An arginine on a strand of the target, a DUF7352 domain-containing protein from Vividuovirus, stands out at this site: acidic side chains from both CDR1 and CDR2 of the starting nanobody meet it. All structures and binding effects described here are computed, not measured.

Target sequence: MHRTARMNEPTLTIHRRTVGVTDWQSFTVPGYVKRLLSVALSRDPLLAEIGIDMWYEVYPEHEGASEVAVQVIGTGGRFPTARLGDPIGTVVTPAGMVWHVYAYSKFEAPQ

Starting nanobody: QVQLVESGGGLVQVGGSLRLSCVVSGSVKSLLDIGWYRQAPGKRREMVADIQDDGTTNYAGSVKGRFTISRDNAKKTSYLQMNNVKPEDTGVYYCRLVSARIYWGQGTQVTVSS

In silico complex, binder last:
């Protein structure tokens, strides 16, 4: 009987998550999120006013998980700059709302 | 008014199985993610599994291969099938819904005994 040896090279992939248009939110990604890539309106027309797709690079087999924190900010609004994260993108809804998305990820080892 | 009601919790023996249900009631605009989180005494609430609007599933490493999440959008319900449970699976299990807002249920207790 042969045990499968673990590969020494981590496998990187791109995952997608639909986030809501809310002030501050976070979600857990199993594994290590390497990089936040981009955002776009949800491709589902029923969600286009409230849902924003986000893509990111992840090592899904890495032990632990990443918390991704997201802030959605309207044009002309004031917002704090501390712990804001990186600007990821801007989306314009069919109703003409303009949303600017900032996000960052933080890896947490297993508890 | 939107409510999430978890059910199916209880006492289960090590190695056994249990099925949790989360029913979303009330008027919601849409269902994005539905997820299950758990909290053991003295620990922070942690993600267990979630299922996205397109059916994509994600699992914490500690439950992968043992737990299965599913959803029935017609019934606005998510299920968490827990197989081969371990003592470390003990805790309060919460349902989380992402819609125009984030909603949480009140939780259902799962206790794994030897």
């Amino acid at each position: 009987m042969h045990r499968t040896a673990r590969m020494n090279e981590p496998t990187l992939t791109i995952h997608r998550r639909t986030v809501g248009v809310t002030d501050w939110q976070s979600f857990t990604v199993p594994g290590y999120v390497k990089r936040l890539l981009s955002v776009a309106l949800s491709r589902d027309p029923l969600l286009a006013e409230i849902g924003i797709d986000m893509w990111y690079e992840v090592y899904p087999e890495h032990e632990g998980a990443s918390e991704v924190a997201v802030q959605v900010i309207g044009t002309g609004g004031r917002f704090p700059t501390a712990r804001l994260g990186d600007p990821i993108g801007t989306v314009v809804t069919p109703a003409g709302m303009v949303w600017h998305v900032y996000a960052y990820s933080k890896f947490e080892a297993p508890q | 008014q939107v409510q999430l009601v978890e059910s199916g919790g209880g006492l289960v023996q090590v190695g056994g199985s249990l099925r949790l249900s989360c029913v979303v009631s009330g008027s919601v605009k849409s269902l994005l993610d539905i997820g299950w989180y758990r909290q053991a005494p003295g620990k922070r609430r942690e993600m267990v599994a979630d299922i996205q609007d397109d059916g994509t599933t994600n699992y914490a490493g500690s439950v992968k291969g043992r737990f299965t999440i599913s959803r029935d959008n017609a019934k606005k319900t998510s299920y968490l099938q827990m197989n081969n449970v371990k003592p470390e699976d003990t805790g309060v299990y919460y349902c989380r819904l992402v819609s125009a807002r984030i909603y949480w249920g009140q939780g259902t207790q799962v206790t794994v005994s030897s």

Numbering is sequential along each chain and follows no antibody scheme. The arginine is target Arg17, salt-bridged to binder Asp33 and Asp50. Its strand also carries target Arg16 and Thr18, while target Gln25 through Pro30 and a loop bearing Asp44, Leu47 and Ile50 offer further surface. Each candidate makes swaps in the incumbent, the best binder design so far.

## Candidate 1

L31I changes a CDR1 leucine with no steady target contact, and D53N a CDR2 aspartate that grazes target Arg16, Thr18 and Leu47. The variant is predicted to be the stronger binder and becomes the incumbent. Binder Ile31 still lacks a partner, while Asn53 brushes target Asp44 and Leu47. Removing a negative charge near that aspartate may help, but either swap could be responsible.

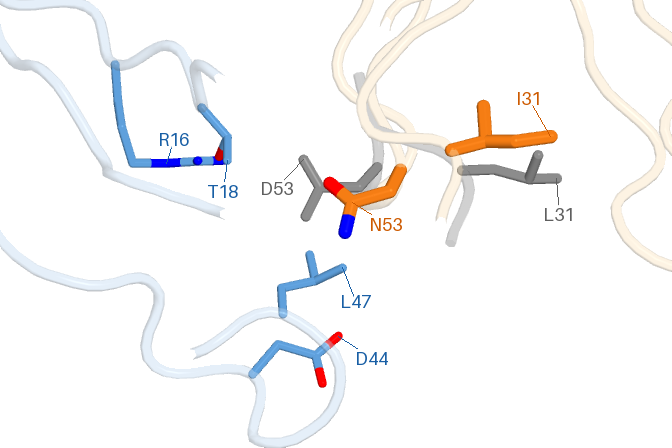
D53N and L31I are shown with target Arg16, Thr18, Asp44 and Leu47, with old side chains gray, new ones orange and target residues blue. Dashes in these pictures mark polar contacts in a single prediction; the text goes by what most predictions agree on, which may be fewer bonds.

## Candidate 2

D50N neutralizes the CDR2 partner of target Arg17, and S99N replaces a CDR3 serine that skims target Gly20. The modelled interface is plausibly much less stable. No reliable pose emerges, and the missing negative charge is the likelier cause.

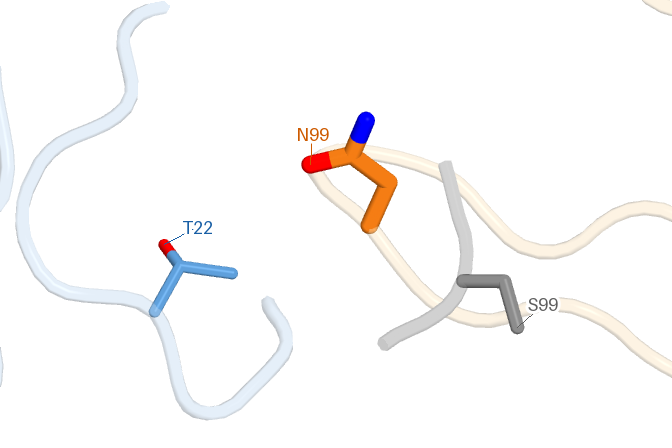
S99N is shown with target Thr22.

## Candidate 3

N58Y puts an aromatic ring where a CDR2 asparagine rests against target Pro30. With this swap, predicted binding declines sharply. The tyrosine hydrogen-bonds to the backbone of target Arg16 and lies against Arg17, where its bulk may disturb the salt bridges.

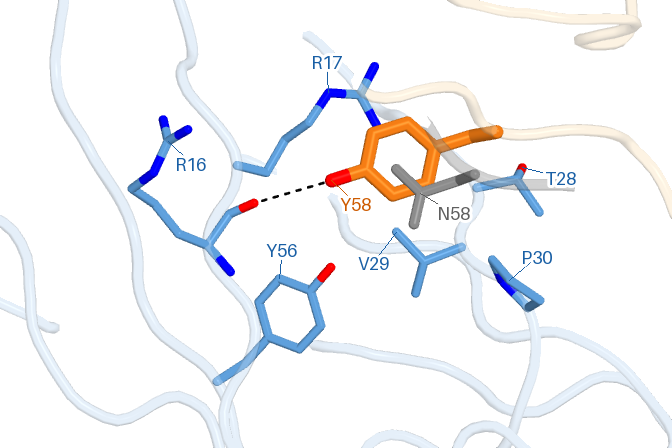
N58Y is shown with target Arg16, Arg17, Thr28 and Pro30.

## Candidate 4

D50N, now alone, replaces the aspartate paired with target Arg17. Its computed effect on binding is strongly unfavorable, and the complex cannot be placed with confidence. Asparagine keeps nearly the same shape, so the charge is probably what matters.

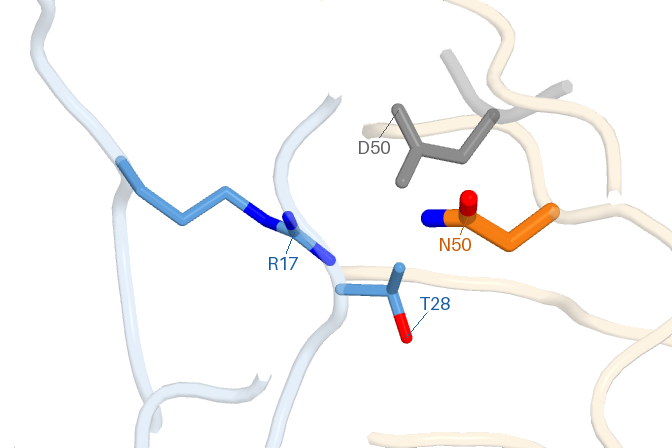
D50N is shown with target Arg17 and Thr28.

## Candidate 5

L32F enlarges a CDR1 leucine lying against target Leu47, and D50R reverses the charge facing target Arg17. Predicted affinity falls steeply, with no dependable pose. Repulsion between the arginines is a likely cause, which leaves the phenylalanine's own effect unknown.

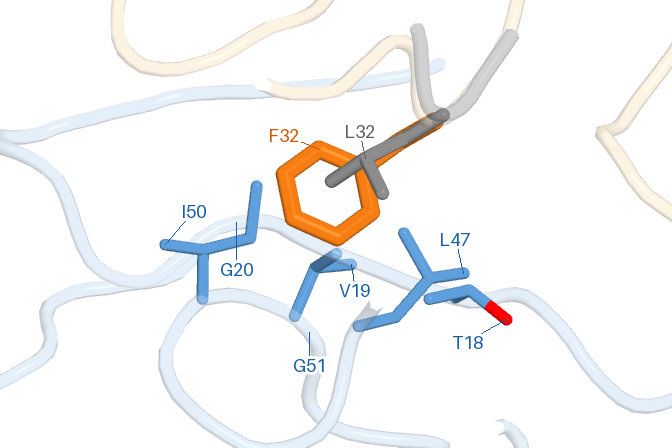
L32F, laid onto the earlier design's pose, is shown with target Thr18, Leu47 and Ile50.

## Candidate 6

D54Y replaces the CDR2 aspartate salt-bridged to target Arg16. The variant is predicted to bind about as well, so the incumbent stays. The tyrosine leans on target Arg16 and hydrogen-bonds to the backbone of Asp44, perhaps repaying the lost bridge.

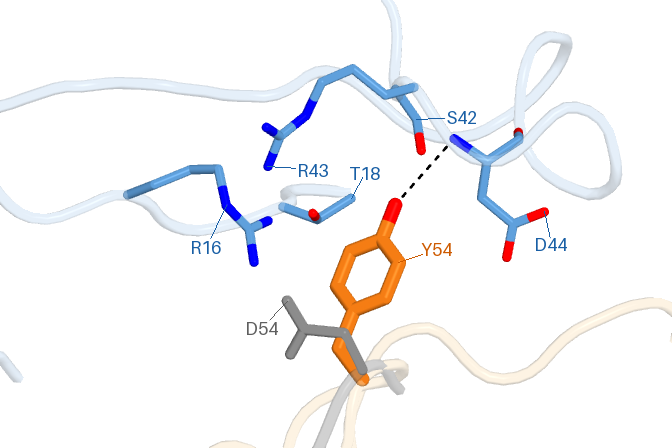
D54Y is shown with target Arg16, Arg43 and Asp44.

## Candidate 7

D33H replaces the CDR1 partner of target Arg17, and Y59R a CDR2 tyrosine that grazes target Pro30. In the model, the interface is plausibly far less stable. The histidine hydrogen-bonds to the backbone of target Thr18, while the new arginine keeps only the faint proline contact. Loss of the salt bridge probably dominates.

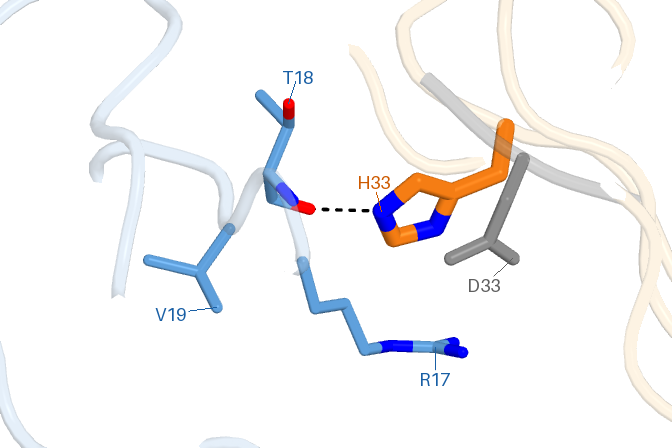
D33H is shown with target Arg17, Thr18 and Val19.

## Candidate 8

S30Y enlarges a CDR1 serine that skims target Leu46, Leu47 and Ile50, and D50W replaces a partner of target Arg17. Q52A shortens a CDR2 glutamine that touches that arginine and hydrogen-bonds to the backbone on either side. R96Q neutralizes a CDR3 arginine close to target Arg17 and bonded to the backbone of target Ser26.

When these enter the incumbent, predicted binding drops greatly. No trustworthy pose remains, although losing binder Asp50 could by itself account for the result.

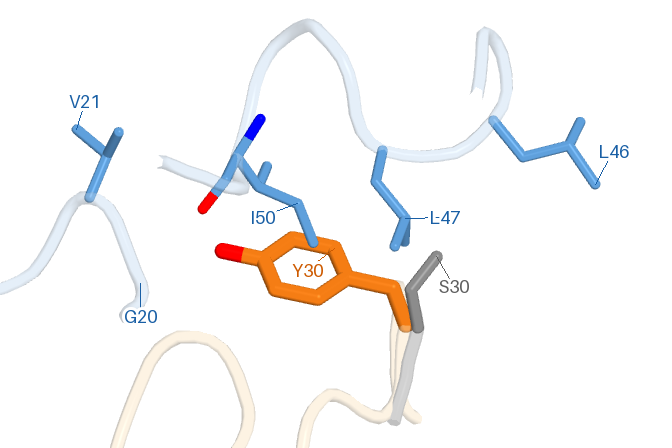
S30Y, laid onto the earlier design's pose, is shown with target Leu46, Leu47 and Ile50.

## Candidate 9

Y59D changes the tyrosine at the edge of target Pro30, and I102R a CDR3 isoleucine seated against target Gln25. The predicted effect on binding is unfavorable. The aspartate only grazes the proline. The arginine keeps the glutamine contact and hydrogen-bonds to the backbone of target Trp24, but binder Arg96 loses its bond to target Ser26. The longer, charged side chain may unsettle CDR3.

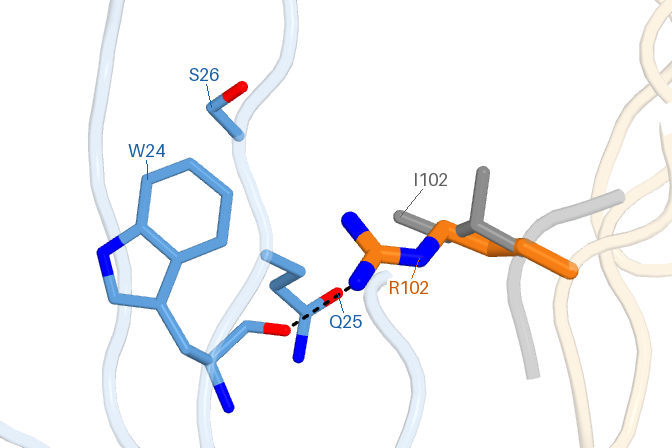
I102R is shown with target Trp24, Gln25 and Ser26.

## Candidate 10

D54N and N58D alter the CDR2 contacts with target Arg16 and Pro30, while R96Y and I102T alter the CDR3 contacts with target Ser26 and Gln25. Computed affinity declines severely. Without a credible pose, the loss cannot be traced to any one swap.

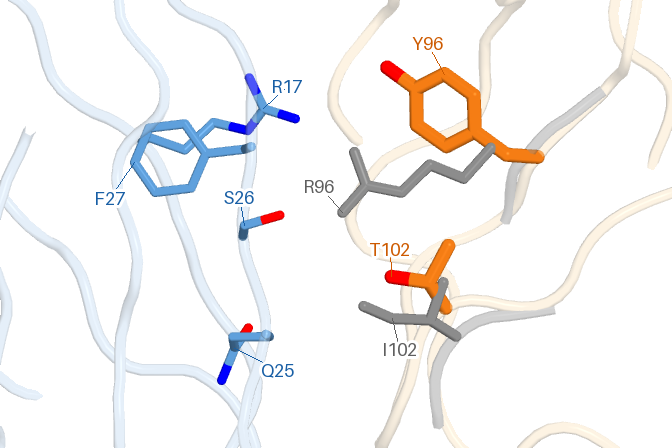
I102T and R96Y, laid onto the earlier design's pose, are shown with target Arg17, Gln25, Ser26 and Phe27.

## Candidate 11

D33H, by itself this time, replaces the CDR1 aspartate bridged to target Arg17. The variant is predicted to be a much weaker binder. The histidine touches that arginine and bonds to the backbone of target Thr18, and binder Asn53 settles against target Leu47. These contacts apparently cannot replace a charge pair.

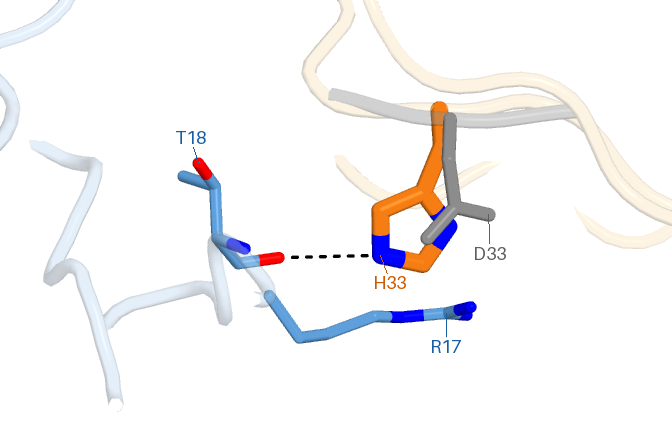
D33H is shown with target Arg17 and Thr18.

## Candidate 12

N58L replaces the asparagine against target Pro30, and A100F a CDR3 alanine that brushes target Val21 and Thr22. The predicted interface is plausibly less stable. The leucine keeps the proline contact and the phenylalanine reaches target Ile50, while binder Asn53 meets target Leu47. The contacts do not explain the decline.

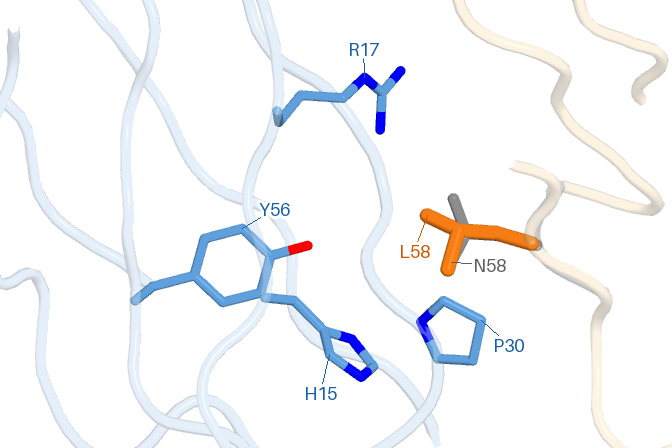
N58L is shown with target His15, Arg17, Pro30 and Tyr56.

## Candidate 13

R101K changes a CDR3 arginine in faint contact with target Thr22. Modelled binding holds steady, and the swap is not kept. The lysine finds no lasting partner, suggesting that this side chain contributes little.

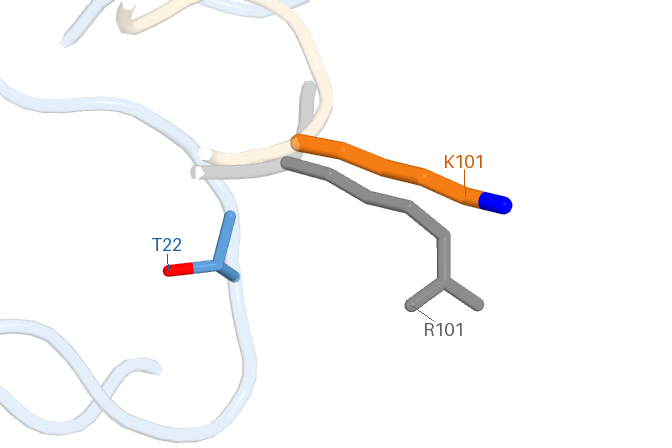
R101K is shown with target Thr22.

## Candidate 14

A100V adds a small branch to the alanine near target Val21 and Thr22. The expected effect on binding is essentially null, and the incumbent stays. The valine meets target Ile50 and binder Asn53 meets target Leu47, seemingly for little net gain.

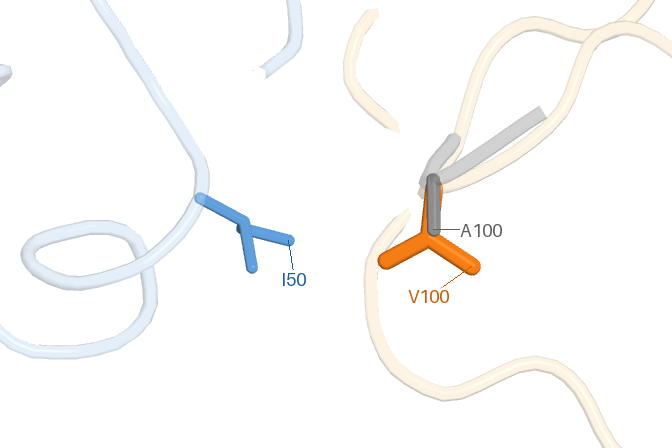
A100V is shown with target Ile50.

## Candidate 15

S30G removes the CDR1 side chain that skims target Leu46, Leu47 and Ile50. Predicted affinity improves, making this the incumbent. The glycine itself hardly touches the target, but binder Lys29 and Ala100 now rest on target Ile50, and binder Asn53 on target Leu47. Glycine's small size and backbone freedom may let the binder sit closer to this hydrophobic loop.

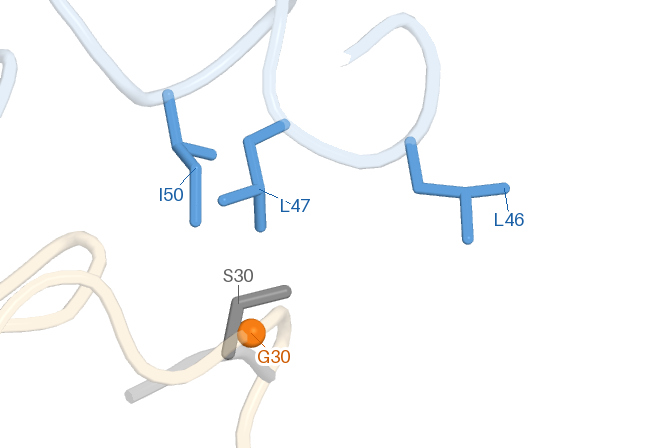
S30G is shown with target Leu46, Leu47 and Ile50.

## Candidate 16

R101G removes a CDR3 side chain that now has no steady target contact. The variant is predicted to be neither stronger nor weaker and is set aside. Glycine also makes no stable contact, which fits a position largely outside the interface.

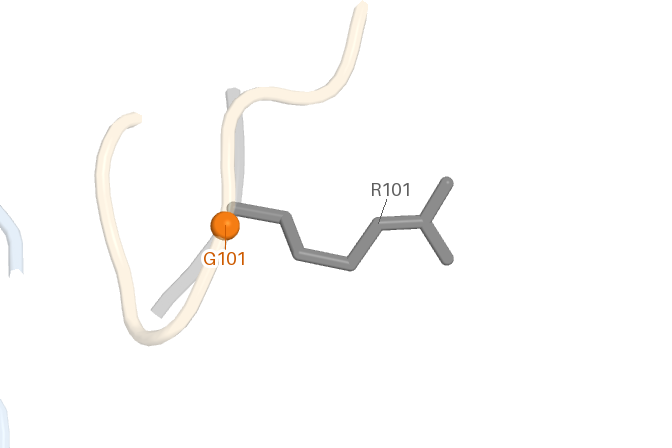
R101G is shown with no target residue close enough to draw.

## Candidate 17

K29S shortens the CDR1 lysine on target Ile50, and N53D restores aspartate where asparagine meets target Leu47. The modelled interface is plausibly as stable as before, and the incumbent stays. Both contacts persist, although binder Asp53 sits near the like charge of target Asp44. That repulsion is either mild or offset by the serine, so the first candidate's gain cannot safely be credited to D53N.

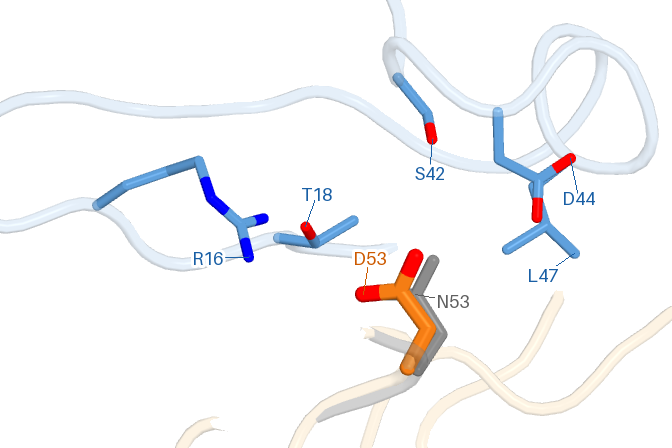
N53D is shown with target Arg16, Thr18, Asp44 and Leu47.

## Candidate 18

L32I reshapes the leucine against target Thr18, Leu47, Ile50 and Gly51, and D33E lengthens the CDR1 partner of target Arg17. Q52G removes the glutamine that touches that arginine and hydrogen-bonds to target Arg16 and Thr18, while R101G removes a side chain with no steady partner. With all of them introduced, predicted binding improves, and the variant becomes the incumbent.

Binder Glu33 keeps the salt bridge, and Ile32 still sits against target Thr18, Leu47 and Ile50. Binder Gly52 has no stable contact, and Gly101 just grazes target Thr22. The longer acid may benefit from space the glutamine vacates, but only R101G has been tested alone, with no clear effect.

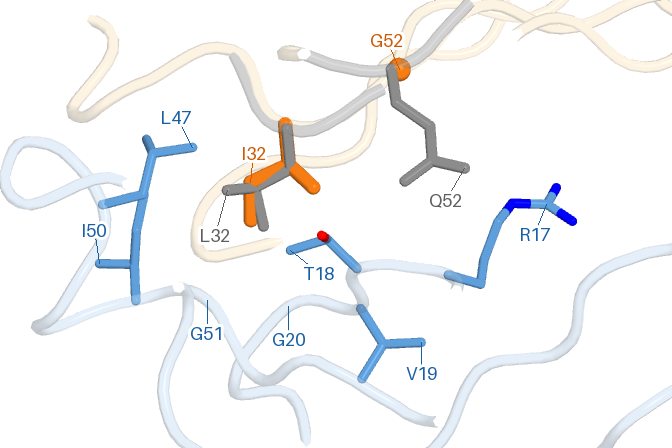
L32I and Q52G are shown with target Arg17, Thr18, Leu47 and Ile50.

## Candidate 19

I102R, now alone, replaces the isoleucine against target Gln25. Its computed effect on binding is strongly unfavorable. The arginine lies along target Trp24 and Gln25 and bonds to the tryptophan's backbone, so the contacts themselves do not explain the loss. Partly burying a charge may cost more than they return.

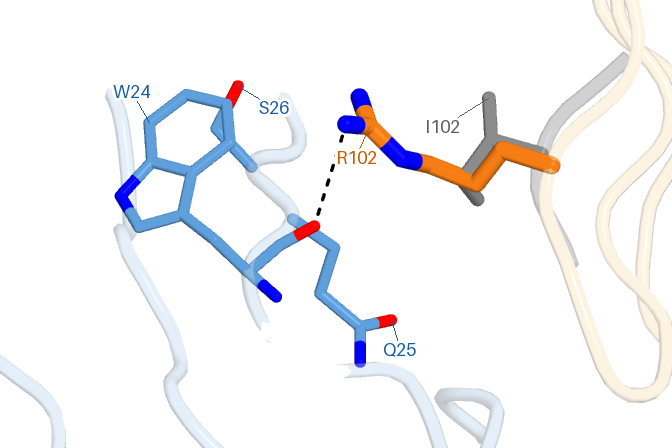
I102R is shown with target Trp24, Gln25 and Ser26.

## The final design

Candidate 18 is the best overall and is predicted to bind far better than the start, with a confidently modelled interface. It carries S30G, L31I, L32I, D33E, Q52G, D53N and R101G.

Final sequence: QVQLVESGGGLVQVGGSLRLSCVVSGSVKGIIEIGWYRQAPGKRREMVADIGNDGTTNYAGSVKGRFTISRDNAKKTSYLQMNNVKPEDTGVYYCRLVSAGIYWGQGTQVTVSS

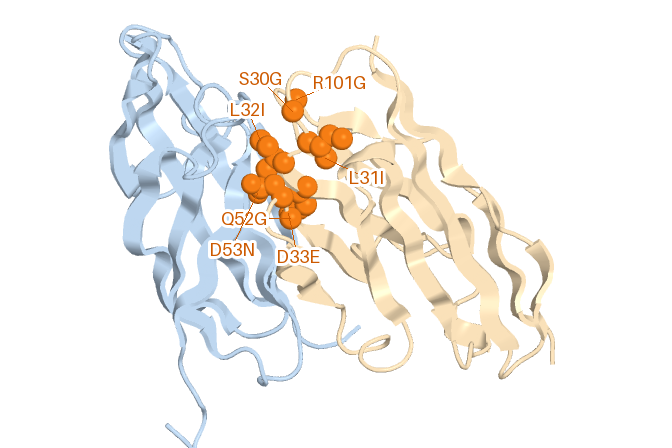
The final complex is shown with the target pale blue, the binder pale orange and side chains that differ from the start as orange spheres.

## What this target wants

Above all, the predictions favor negative charge around target Arg17: aspartate at binder position 50, and aspartate or glutamate at 33. Every candidate that gives up either acid fares far worse.

Facing target Leu47 and Ile50, they favor leucine or isoleucine at binder position 32 and glycine at 30, with binder Lys29, Asn53 and Ala100 adding packing. Across the site, the best model keeps binder Asn58 on target Pro30, binder Ile102 on target Gln25, and binder Arg96 bonded to the backbone of target Ser26, though that arginine is never varied alone.

The models tolerate tyrosine in place of binder Asp54 beside target Arg16, valine at binder position 100, and lysine or glycine at 101. Binder Gln52 appears dispensable, at least alongside its accompanying swaps. Besides losing the acids, the changes to avoid are tyrosine at binder position 58 and arginine at 102, each of which gains a backbone hydrogen bond yet greatly weakens predicted binding.